# Mutational analysis of a minibinder against a Flammeovirga DUF4142 protein

The binder covers a helical surface of a DUF4142 domain-containing protein from Flammeovirga. This surface is rich in acidic side chains, interspersed with two phenylalanines, an arginine and several small or polar residues. The 72-residue minibinder meets it with two helices and the loop between them.

Target sequence: MKKLLLIILLSLSFTFSYGQHHVVVTDINEAYDFYQTSHEGAETALHFISECFDCQTMDCMKENVGLAKNEAEAAMRNAHFAKDETHNAKSQAYLICEVASNQTFDAHDSFHDAKRIFDIASTTLSTAHYAEDMNEMHNHLNEAIDHIKEAIIHLNSGVDGLNGALGELEICKN

Starting binder sequence: QPFDEALLDEEEQKELEDIKKDFRERLRQIDKDNRESGSYGDDSSDDVDEAVEKAKRDQDDEIERKFSRKRQ

A model of the two together, with the target as the first chain:
Amino acid sequence: MKKLLLIILLSLSFTFSYGQHHVVVTDINEAYDFYQTSHEGAETALHFISECFDCQTMDCMKENVGLAKNEAEAAMRNAHFAKDETHNAKSQAYLICEVASNQTFDAHDSFHDAKRIFDIASTTLSTAHYAEDMNEMHNHLNEAIDHIKEAIIHLNSGVDGLNGALGELEICKN
Amino acid sequence: QPFDEALLDEEEQKELEDIKKDFRERLRQIDKDNRESGSYGDDSSDDVDEAVEKAKRDQDDEIERKFSRKRQ
């Protein structure tokens, strides 16, 4: 009687924990996919900025700045989507693994910072687009490069948090 | 009446996962369509924000509809 009840209680606990573990892992994997799209947008924005420095005319520069701004905004949106998936993961991870929950919280904050800095980069590229001469344009482009590189650092810190959380979830599962 | 994912049974959790999957696919499509248009500027960004907000509202509405016990 008591052994059967214990087996039933252990089976229910295992089933519940496995179900929540799967939800958290799914949310983390979706956050990673949005991170990849954000990172690709950031690298593409940097590519278009580098094309500006090879331009011979302001029209060439303004065209490439416009393309860079579009890609920086895509990077911003996908960092925001990664942030939201990480928030979902954090909310469920709290129920099963405190250390993983803390690491998903750190990842969430990193993706939020990346989004915020991509927004600054996009604004800087708008300012560059309306520059009156090439020297002013180059100054704004260098600022935008610095912002995009900083945002990428925050994206990578977010992924470090996601990887840490997955590792801790394996430990808590056991 | 608060909605709590932790209280869903396995079948309900699978349904919720399908709703979330559809929402994520809409977000990816919105982003892809905007990037392929080549548009830039505040008007384009506002249109994307509107589409994302609508997708979120549609997800929230479907979750409420499916888990408000109206489904048989």
């Amino acid at each position: 009687m008591k052994k059967l009840l214990l087996i039933i209680l252990l089976s229910l606990s295992f089933t519940f924990s496995y179900g929540q573990h799967h939800v958290v892992v799914t949310d983390i994997n979706e956050a990673y996919d949005f991170y990849q799209t954000s990172h690709e947008g950031a690298e593409t924005a940097l590519h278009f900025i580098s094309e500006c420095f090879d331009c011979q005319t302001m029209d060439c520069m303004k065209e490439n700045v416009g393309l860079a701004k579009n890609e920086a905004e895509a990077a911003m949106r996908n960092a925001h989507f990664a942030k939201d998936e990480t928030h979902n993961a954090k909310s469920q991870a709290y129920l099963i693994c405190e250390v993983a929950s803390n690491q998903t919280f750190d990842a969430h904050d990193s993706f939020h910072d990346a989004k915020r800095i991509f927004d600054i980069a996009s604004t800087t590229l708008s300012t560059a687009h309306y520059a009156e001469d090439m020297n002013e344009m180059h100054n704004h482009l260098n600022e935008a490069i610095d912002h995009i590189k900083e945002a990428i650092i925050h994206l990578n810190s977010g992924v470090d948090g996601l990887n840490g959380a997955l590792g801790e979830l394996e430990i808590c599962k056991n | 009446q608060p909605f709590d994912e932790a209280l869903l049974d396995e079948e309900e959790q699978k349904e919720l996962e399908d709703i979330k999957k559809d929402f994520r696919e809409r977000l990816r499509q919105i982003d892809k369509d905007n990037r392929e248009s080549g548009s830039y500027g505040d008007d384009s960004s506002d249109d994307v924000d509107e589409a994302v907000e609508k997708a979120k509202r549609d997800q929230d509405d479907e979750i409420e509809r499916k888990f408000s016990r109206k489904r048989q």

In the starting design, the binder's first helix supplies most of the contacts. Its Arg24 forms salt bridges with target Asp27 and Glu85, its Arg28 with target Glu30, its Asp31 with target Arg77, and its Arg35 with target Glu71. Binder Leu27 and Val52 rest against target Phe81, while Tyr40, in the connecting loop, lies over target Gly66 and His129. All structures and effects on binding described here are computed predictions, not measurements.

## R35I/G41A

The predicted verdict on R35I/G41A is greatly reduced binding relative to the starting design. Binder Arg35 pairs with target Glu71 and leans on target Ala74, whereas binder Gly41, in the loop, has no lasting contact. The mutant cannot be placed reliably on the target. Isoleucine cannot form the salt bridge, and alanine may restrict the loop's backbone, but the two effects are inseparable here.

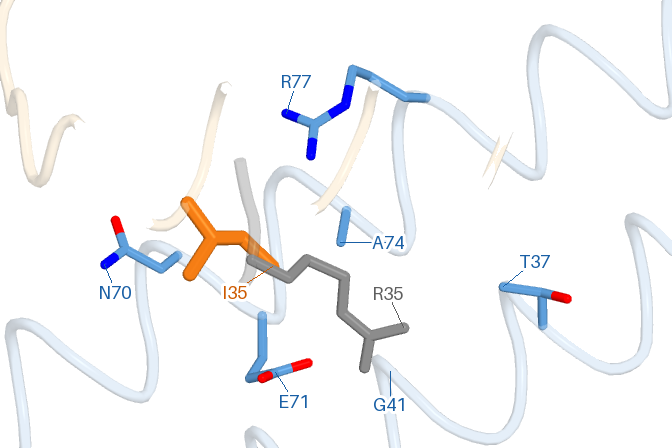
R35I, with the old side chain in gray, the new one in orange, and target residues including Asn70, Glu71 and Ala74 in blue. In every panel, a dashed line is a polar contact in that particular model; the discussion ignores those that don't recur across predictions.

## Q13F

Should the binder carry Q13F, its affinity for the target is expected to fall. Gln13, in the binder's first helix, only grazes target Gln20 and Val23. Phenylalanine settles against that valine, and binder Lys20 gains a salt bridge to target Asp27. Both changes look favorable, so the contacts do not explain the decline.

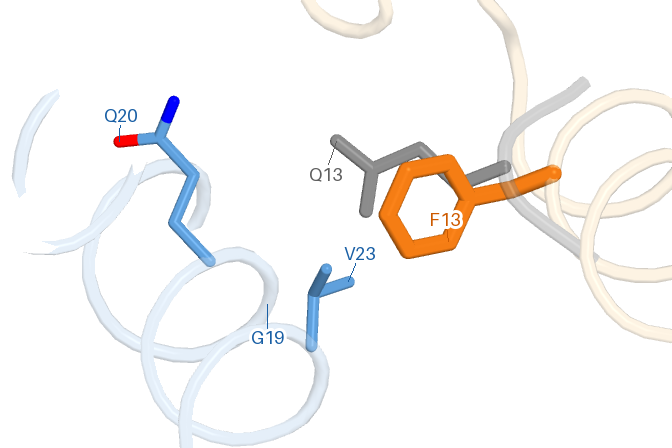
Q13F beside target Gly19, Gln20 and Val23.

## E17D/R28K

Predicted binding after E17D/R28K is much weaker. In the binder's first helix, Glu17 lightly touches target His22 and Val23, and the shorter Asp17 hydrogen bonds to that histidine. Binder Lys28 stays against target Phe34, as the arginine does, but pairs with target Asp33 instead of Glu30. Binder Ala6 and Leu27 gain contacts, while binder Arg24 loses its packing against target Glu85. Preserving charge appears insufficient, although neither mutation can be blamed individually.

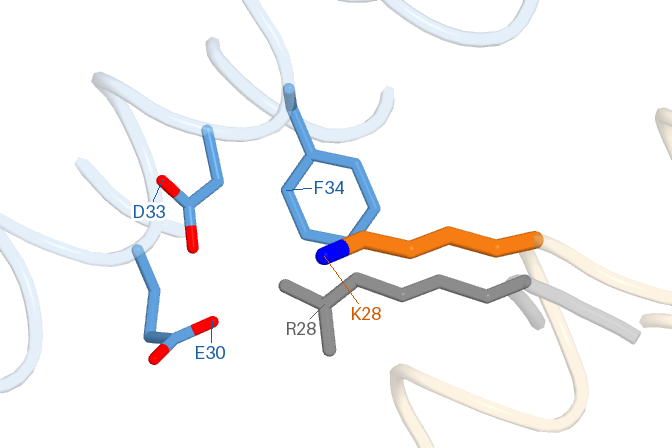
R28K near target Glu30, Asp33 and Phe34.

## Q13T/R24K

With Q13T/R24K, the binder is predicted to rank far below the starting design, and no dependable bound arrangement emerges. Binder Gln13 makes only marginal contact, but Arg24 bridges target Asp27 and Glu85 while lying against target Glu30 and Phe34. Lysine lacks the broad, flat guanidinium group that lets arginine engage several partners at once. This may account for the loss, though Q13T could also contribute.

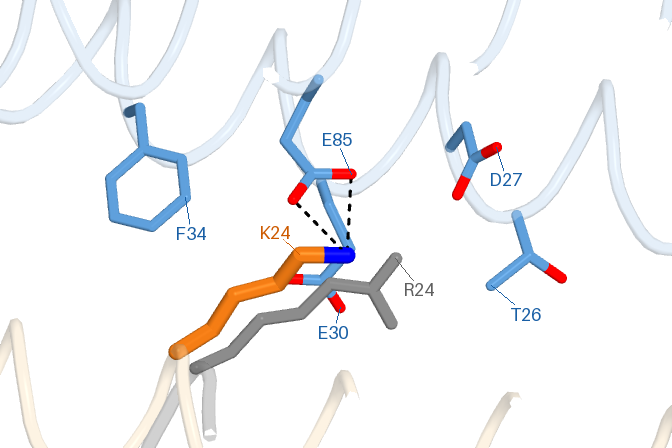
R24K among target Asp27, Glu30, Phe34 and Glu85.

## D31E/R35Y

For D31E/R35Y, the computed verdict is sharply reduced binding. Binder Asp31 ordinarily pairs with target Arg77 and hydrogen bonds to target Asn78, one helical turn from the bridge between binder Arg35 and target Glu71. Glutamate retains the negative charge at position 31, whereas tyrosine replaces the positive charge at position 35 with a bulky neutral ring. The latter is the more drastic change, but the mutant's position is too uncertain for its contacts to be read.

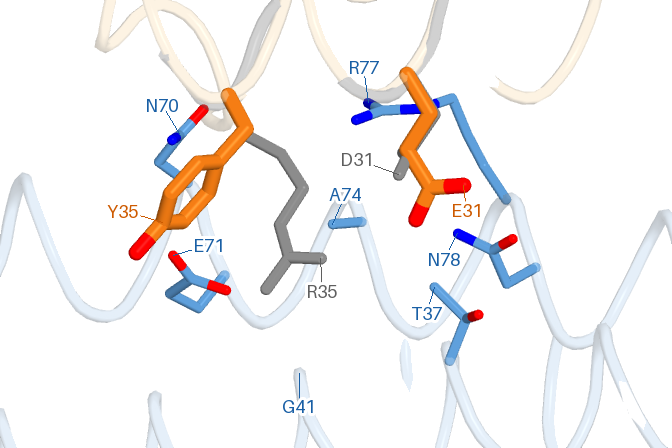
D31E/R35Y laid onto the earlier design's pose, with target Glu71, Ala74, Arg77 and Asn78.

## P2K

If the binder carries P2K, its predicted affinity holds roughly steady. Position 2 lies in the binder's N-terminal loop, where neither proline nor lysine keeps contact with the target. The added charge presumably does little without a partner. The starting design remains the best design so far.

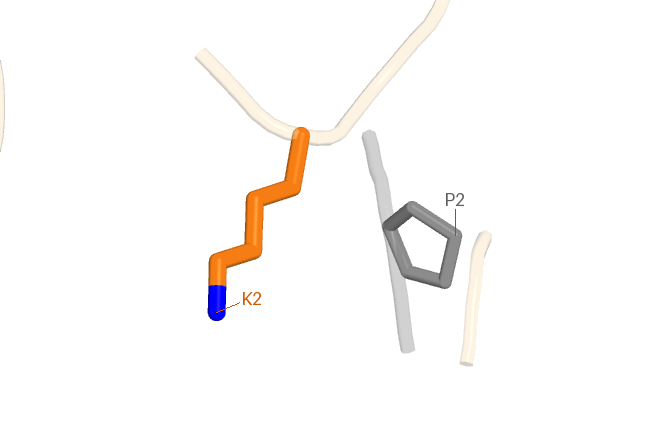
P2K, with no target residue close enough to be drawn.

## E5P/D31E

Modelled binding after E5P/D31E is stronger. Binder Glu31 keeps the salt bridge to target Arg77 and the hydrogen bond to target Asn78, and the longer side chain now also packs against that asparagine. In the binder's N-terminal loop, Glu5 skims target Gln20, Val23 and Gln92, and Pro5 skims only the last. Binder Lys20 gains a bridge to target Asp27, and binder Glu17 meets target Val23, although it also approaches the like charge of Asp27. Binder Arg24 and Arg35 each lose some packing.

Glutamate's extra reach may improve the fit, and proline may help by stiffening the loop or removing a negative charge. Both mutations are carried forward. The result also suggests that R35Y is the damaging member of D31E/R35Y.

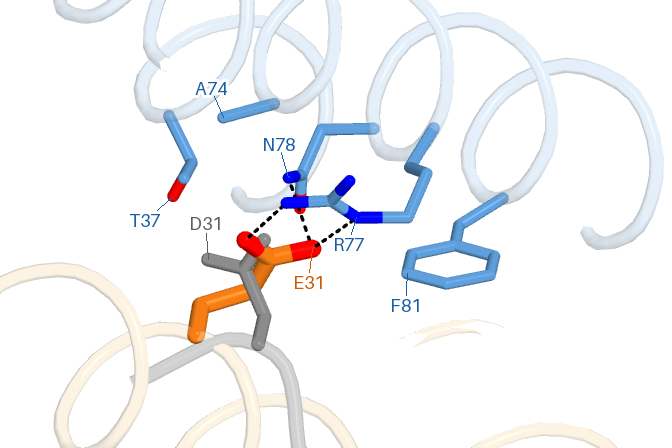
D31E facing target Ala74, Arg77, Asn78 and Phe81.

## Y40T

With Y40T, the binder is expected to rank alongside the best design so far, E5P/D31E. Binder Tyr40 covers target Gly66, whereas the smaller threonine rests on target Asn70. That asparagine gains a backbone hydrogen bond with binder Ser39 and loses a hydrogen bond with binder Asn34. The exchange appears roughly even, and the mutation is not retained.

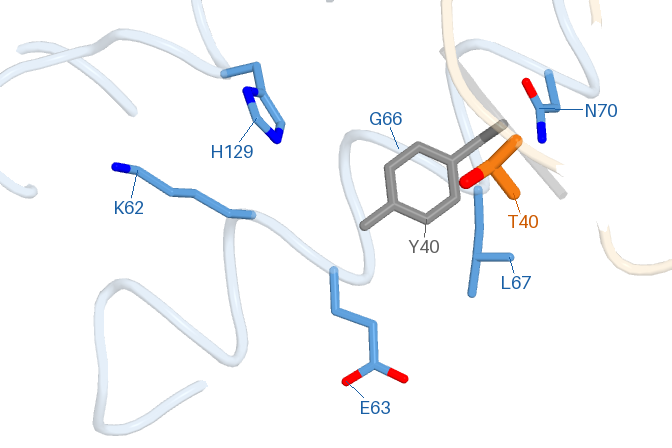
Y40T near target Gly66, Leu67 and Asn70.

## A6I/S39H

The verdict on A6I/S39H is a predicted reduction in binding. Both positions lie in binder loops. Ala6 brushes target Phe16 and Leu95, while Ile6 brushes target Gln20 instead; serine and histidine at position 39 both make only glancing contact with target Asn70. Such faint contacts offer no clear reason for the loss.

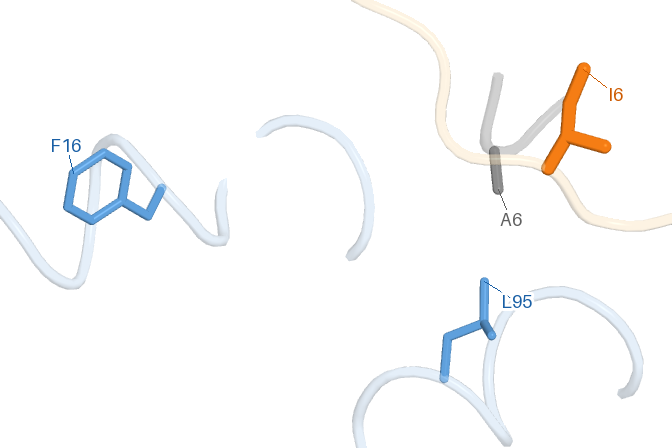
A6I with target Phe16 and Leu95.

## R24K/E31W

Should the binder carry R24K/E31W, its affinity is predicted to fall steeply. Binder Arg24 normally bridges target Asp27 and Glu85, and binder Glu31 engages target Arg77 and Asn78. The mutant has no well-defined position on the target. Tryptophan removes the counter-charge to Arg77 and adds considerable bulk, but R24K also appears in an earlier large loss, so either mutation could be responsible.

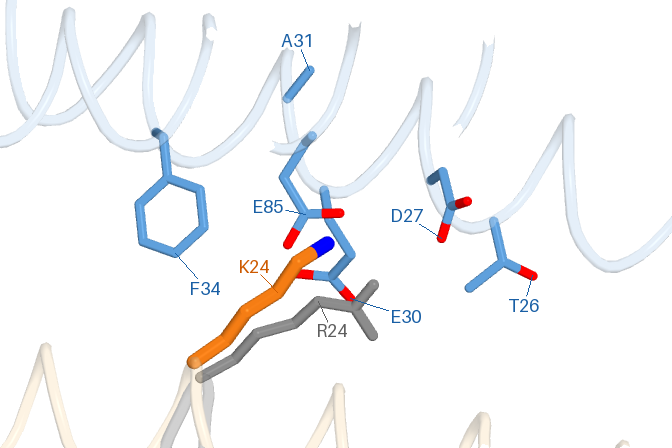
R24K laid onto the earlier design's pose, with target Asp27, Glu30, Phe34 and Glu85.

## Q13F revisited

Computed binding after Q13F, now added to E5P/D31E, is stronger. Binder Gln13 here contacts target Val23 alone, whereas the phenylalanine ring spreads across target His22, Val23 and Thr26. The binder shifts, bringing its Pro5 onto target Val23 and its Ala6 onto target Gln20. Binder Glu17 leaves Val23 and the like charge of target Asp27 to hydrogen bond with target Thr26, while binder Arg24 gives up its bridge to Asp27.

The same mutation is unfavorable in the starting design. Plausibly, E5P/D31E allows a placement in which the ring finds a fuller patch to cover. Q13F is carried forward.

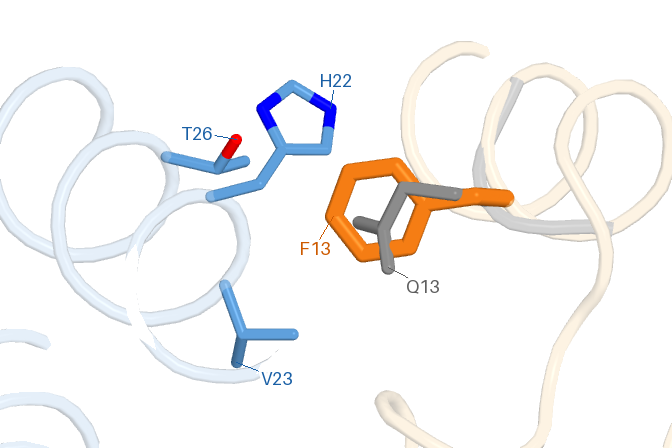
Q13F with target His22, Val23 and Thr26, the old binder laid onto the new pose.

## R35E/Y40W

With R35E/Y40W, the binder is expected to rank far below the best design so far. Binder Arg35 pairs with target Glu71, and binder Tyr40 lies over target Glu63 and Gly66; the mutant yields no trustworthy complex. Glutamate at position 35 probably turns attraction into repulsion, although the large tryptophan may also disturb the loop.

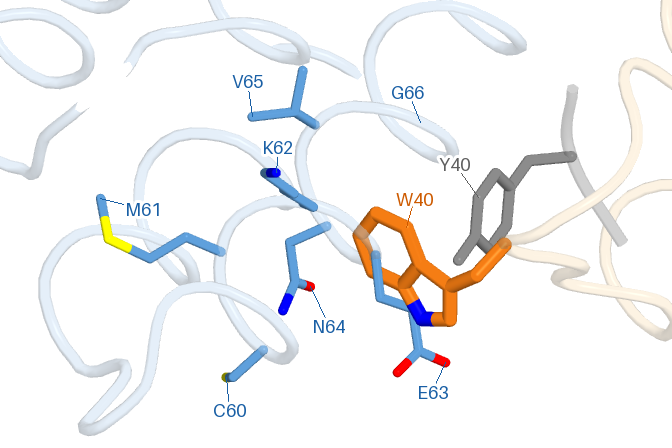
Y40W laid onto the earlier design's pose, near target Lys62, Glu63 and Gly66.

## Y40V

The modelled verdict on Y40V is greatly reduced binding. Binder Val40 touches target Leu67 in place of Glu63 and Gly66. Binder Val48 replaces Val52 against target Arg77, and binder Ala6 leaves target Gln20. Because the similarly sized threonine is tolerated, albeit in an earlier background, lost polarity is a likelier cause than lost bulk.

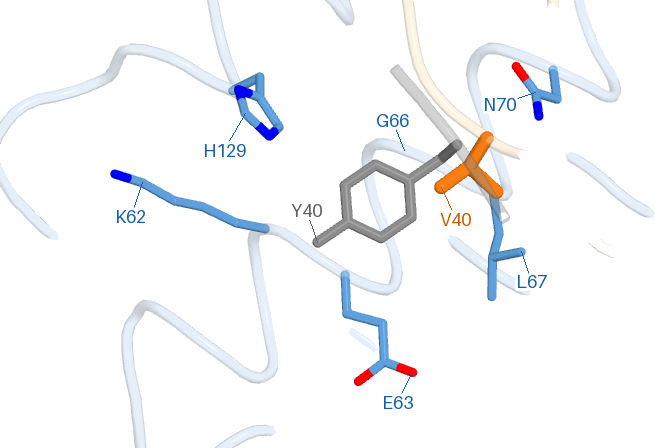
Y40V beside target Glu63, Gly66 and Leu67.

## N34Q/S39A

If the binder carries N34Q/S39A, its predicted affinity rises. Asn34, in the binder's first helix, scarcely reaches target Asn70, whereas glutamine, one methylene longer, both hydrogen bonds to it and packs against it. Binder Ala39 preserves serine's backbone hydrogen bond to the same asparagine, and binder Arg35 loses some packing against target Glu71. The added reach plausibly helps, but neither mutation is tested alone. Both are carried forward.

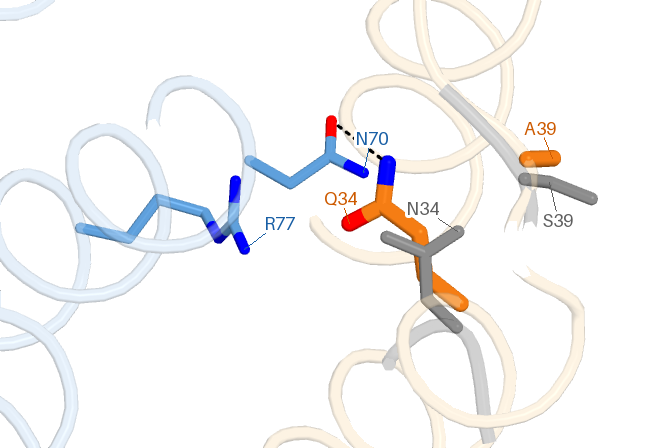
N34Q/S39A with target Asn70 and Arg77.

## Y40F

Predicted binding after Y40F is much weaker. Binder Tyr40 covers target Glu63 and Gly66, while phenylalanine lies against target Gly66, Lys69, Ser126 and His129, and the binder shifts. Its Arg24 and Arg28 gain salt bridges, but its Phe13 leaves target Thr26 and its Lys20 loses contacts with target Glu30 and Glu85. Together with Y40T and Y40V, this suggests that a hydroxyl suits position 40, although no hydrogen-bond partner for it is evident.

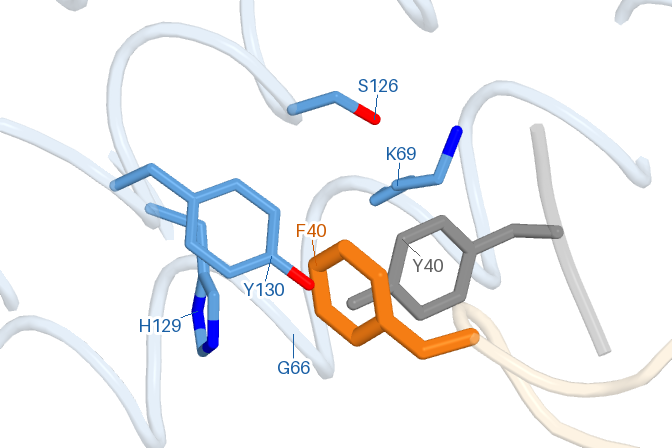
Y40F with target Gly66, Lys69, Ser126 and His129, the old binder laid onto the new pose.

## R69P

With R69P, the binder is predicted to rank level with the best design so far. Neither residue keeps contact with the target. Proline usually disrupts helices, but near the end of the binder's second helix any distortion presumably spares the interface. The mutation is not retained.

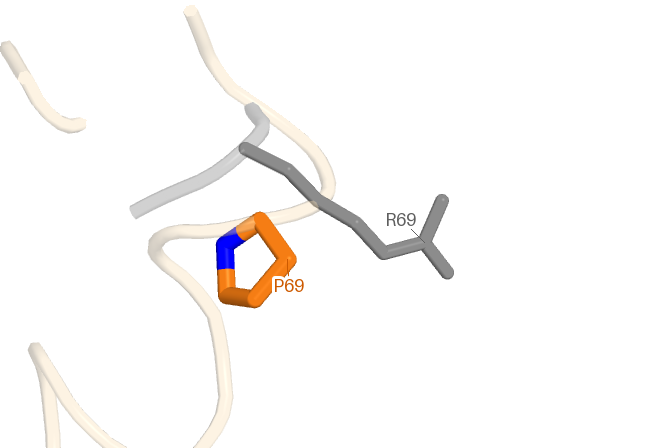
R69P, with no target residue near enough to be shown.

## D22N/Y40T

The computed verdict on D22N/Y40T is essentially unchanged binding. Position 22, in the binder's first helix, has no lasting contact as either aspartate or asparagine. Binder Thr40 keeps tyrosine's contact with target Gly66 and trades target Glu63 for Leu67, a tolerance again consistent with a preference for a hydroxyl. Neither mutation is retained.

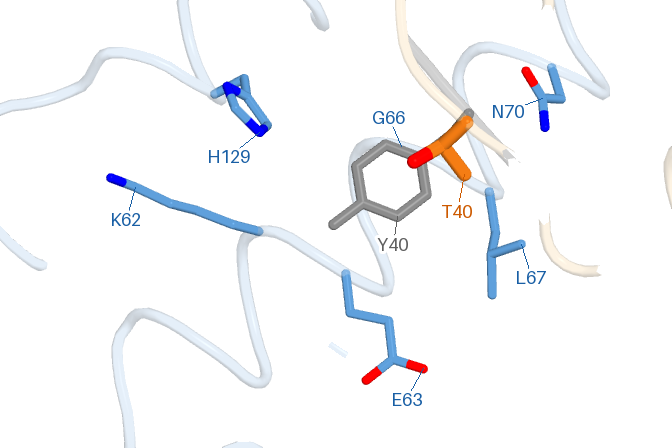
Y40T near target Glu63, Gly66 and Leu67.

## The resulting design

The best design overall is E5P/Q13F/D31E/N34Q/S39A, which is predicted to bind far better than the starting design and has a confidently modelled interface.

Final binder sequence: QPFDPALLDEEEFKELEDIKKDFRERLRQIEKDQRESGAYGDDSSDDVDEAVEKAKRDQDDEIERKFSRKRQ

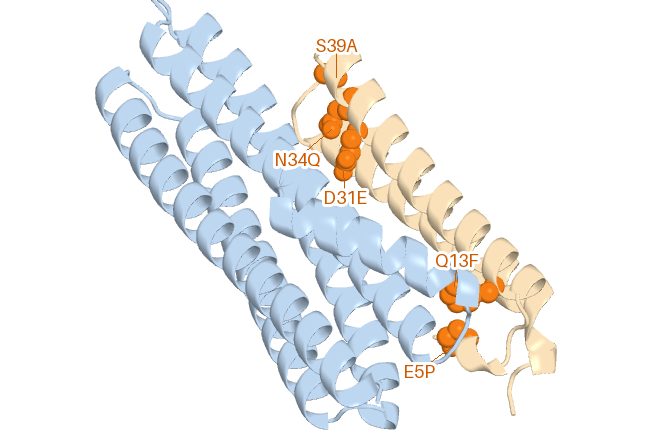
The final complex, with the target in pale blue, the binder in pale orange, and the side chains that differ from the start as orange spheres.

The predictions favor a binder helix whose charges complement the target's. Binder Lys20 pairs with target Asp27 and Glu85, Arg24 with target Glu30 and Asp33, Arg28 with target Asp33, and Arg35 with target Glu71, while binder Glu31 engages target Arg77 and Asn78. Hydrophobic binder Phe23, Leu27 and Val52 cover the patch formed by target Phe34 and Phe81, though none of the three is varied here.

Toward the edges, the favored binder has phenylalanine at position 13 over target Val23 and Thr26, provided E5P/D31E is present. It meets target Asn70 with a long amide at position 34 and a small residue at 39, and keeps tyrosine or threonine at 40. The predictions disfavor valine and phenylalanine at position 40, and caution against replacing binder Arg24, Arg28 or Arg35: every such replacement, even by lysine, accompanies a large predicted loss, although always alongside a second mutation.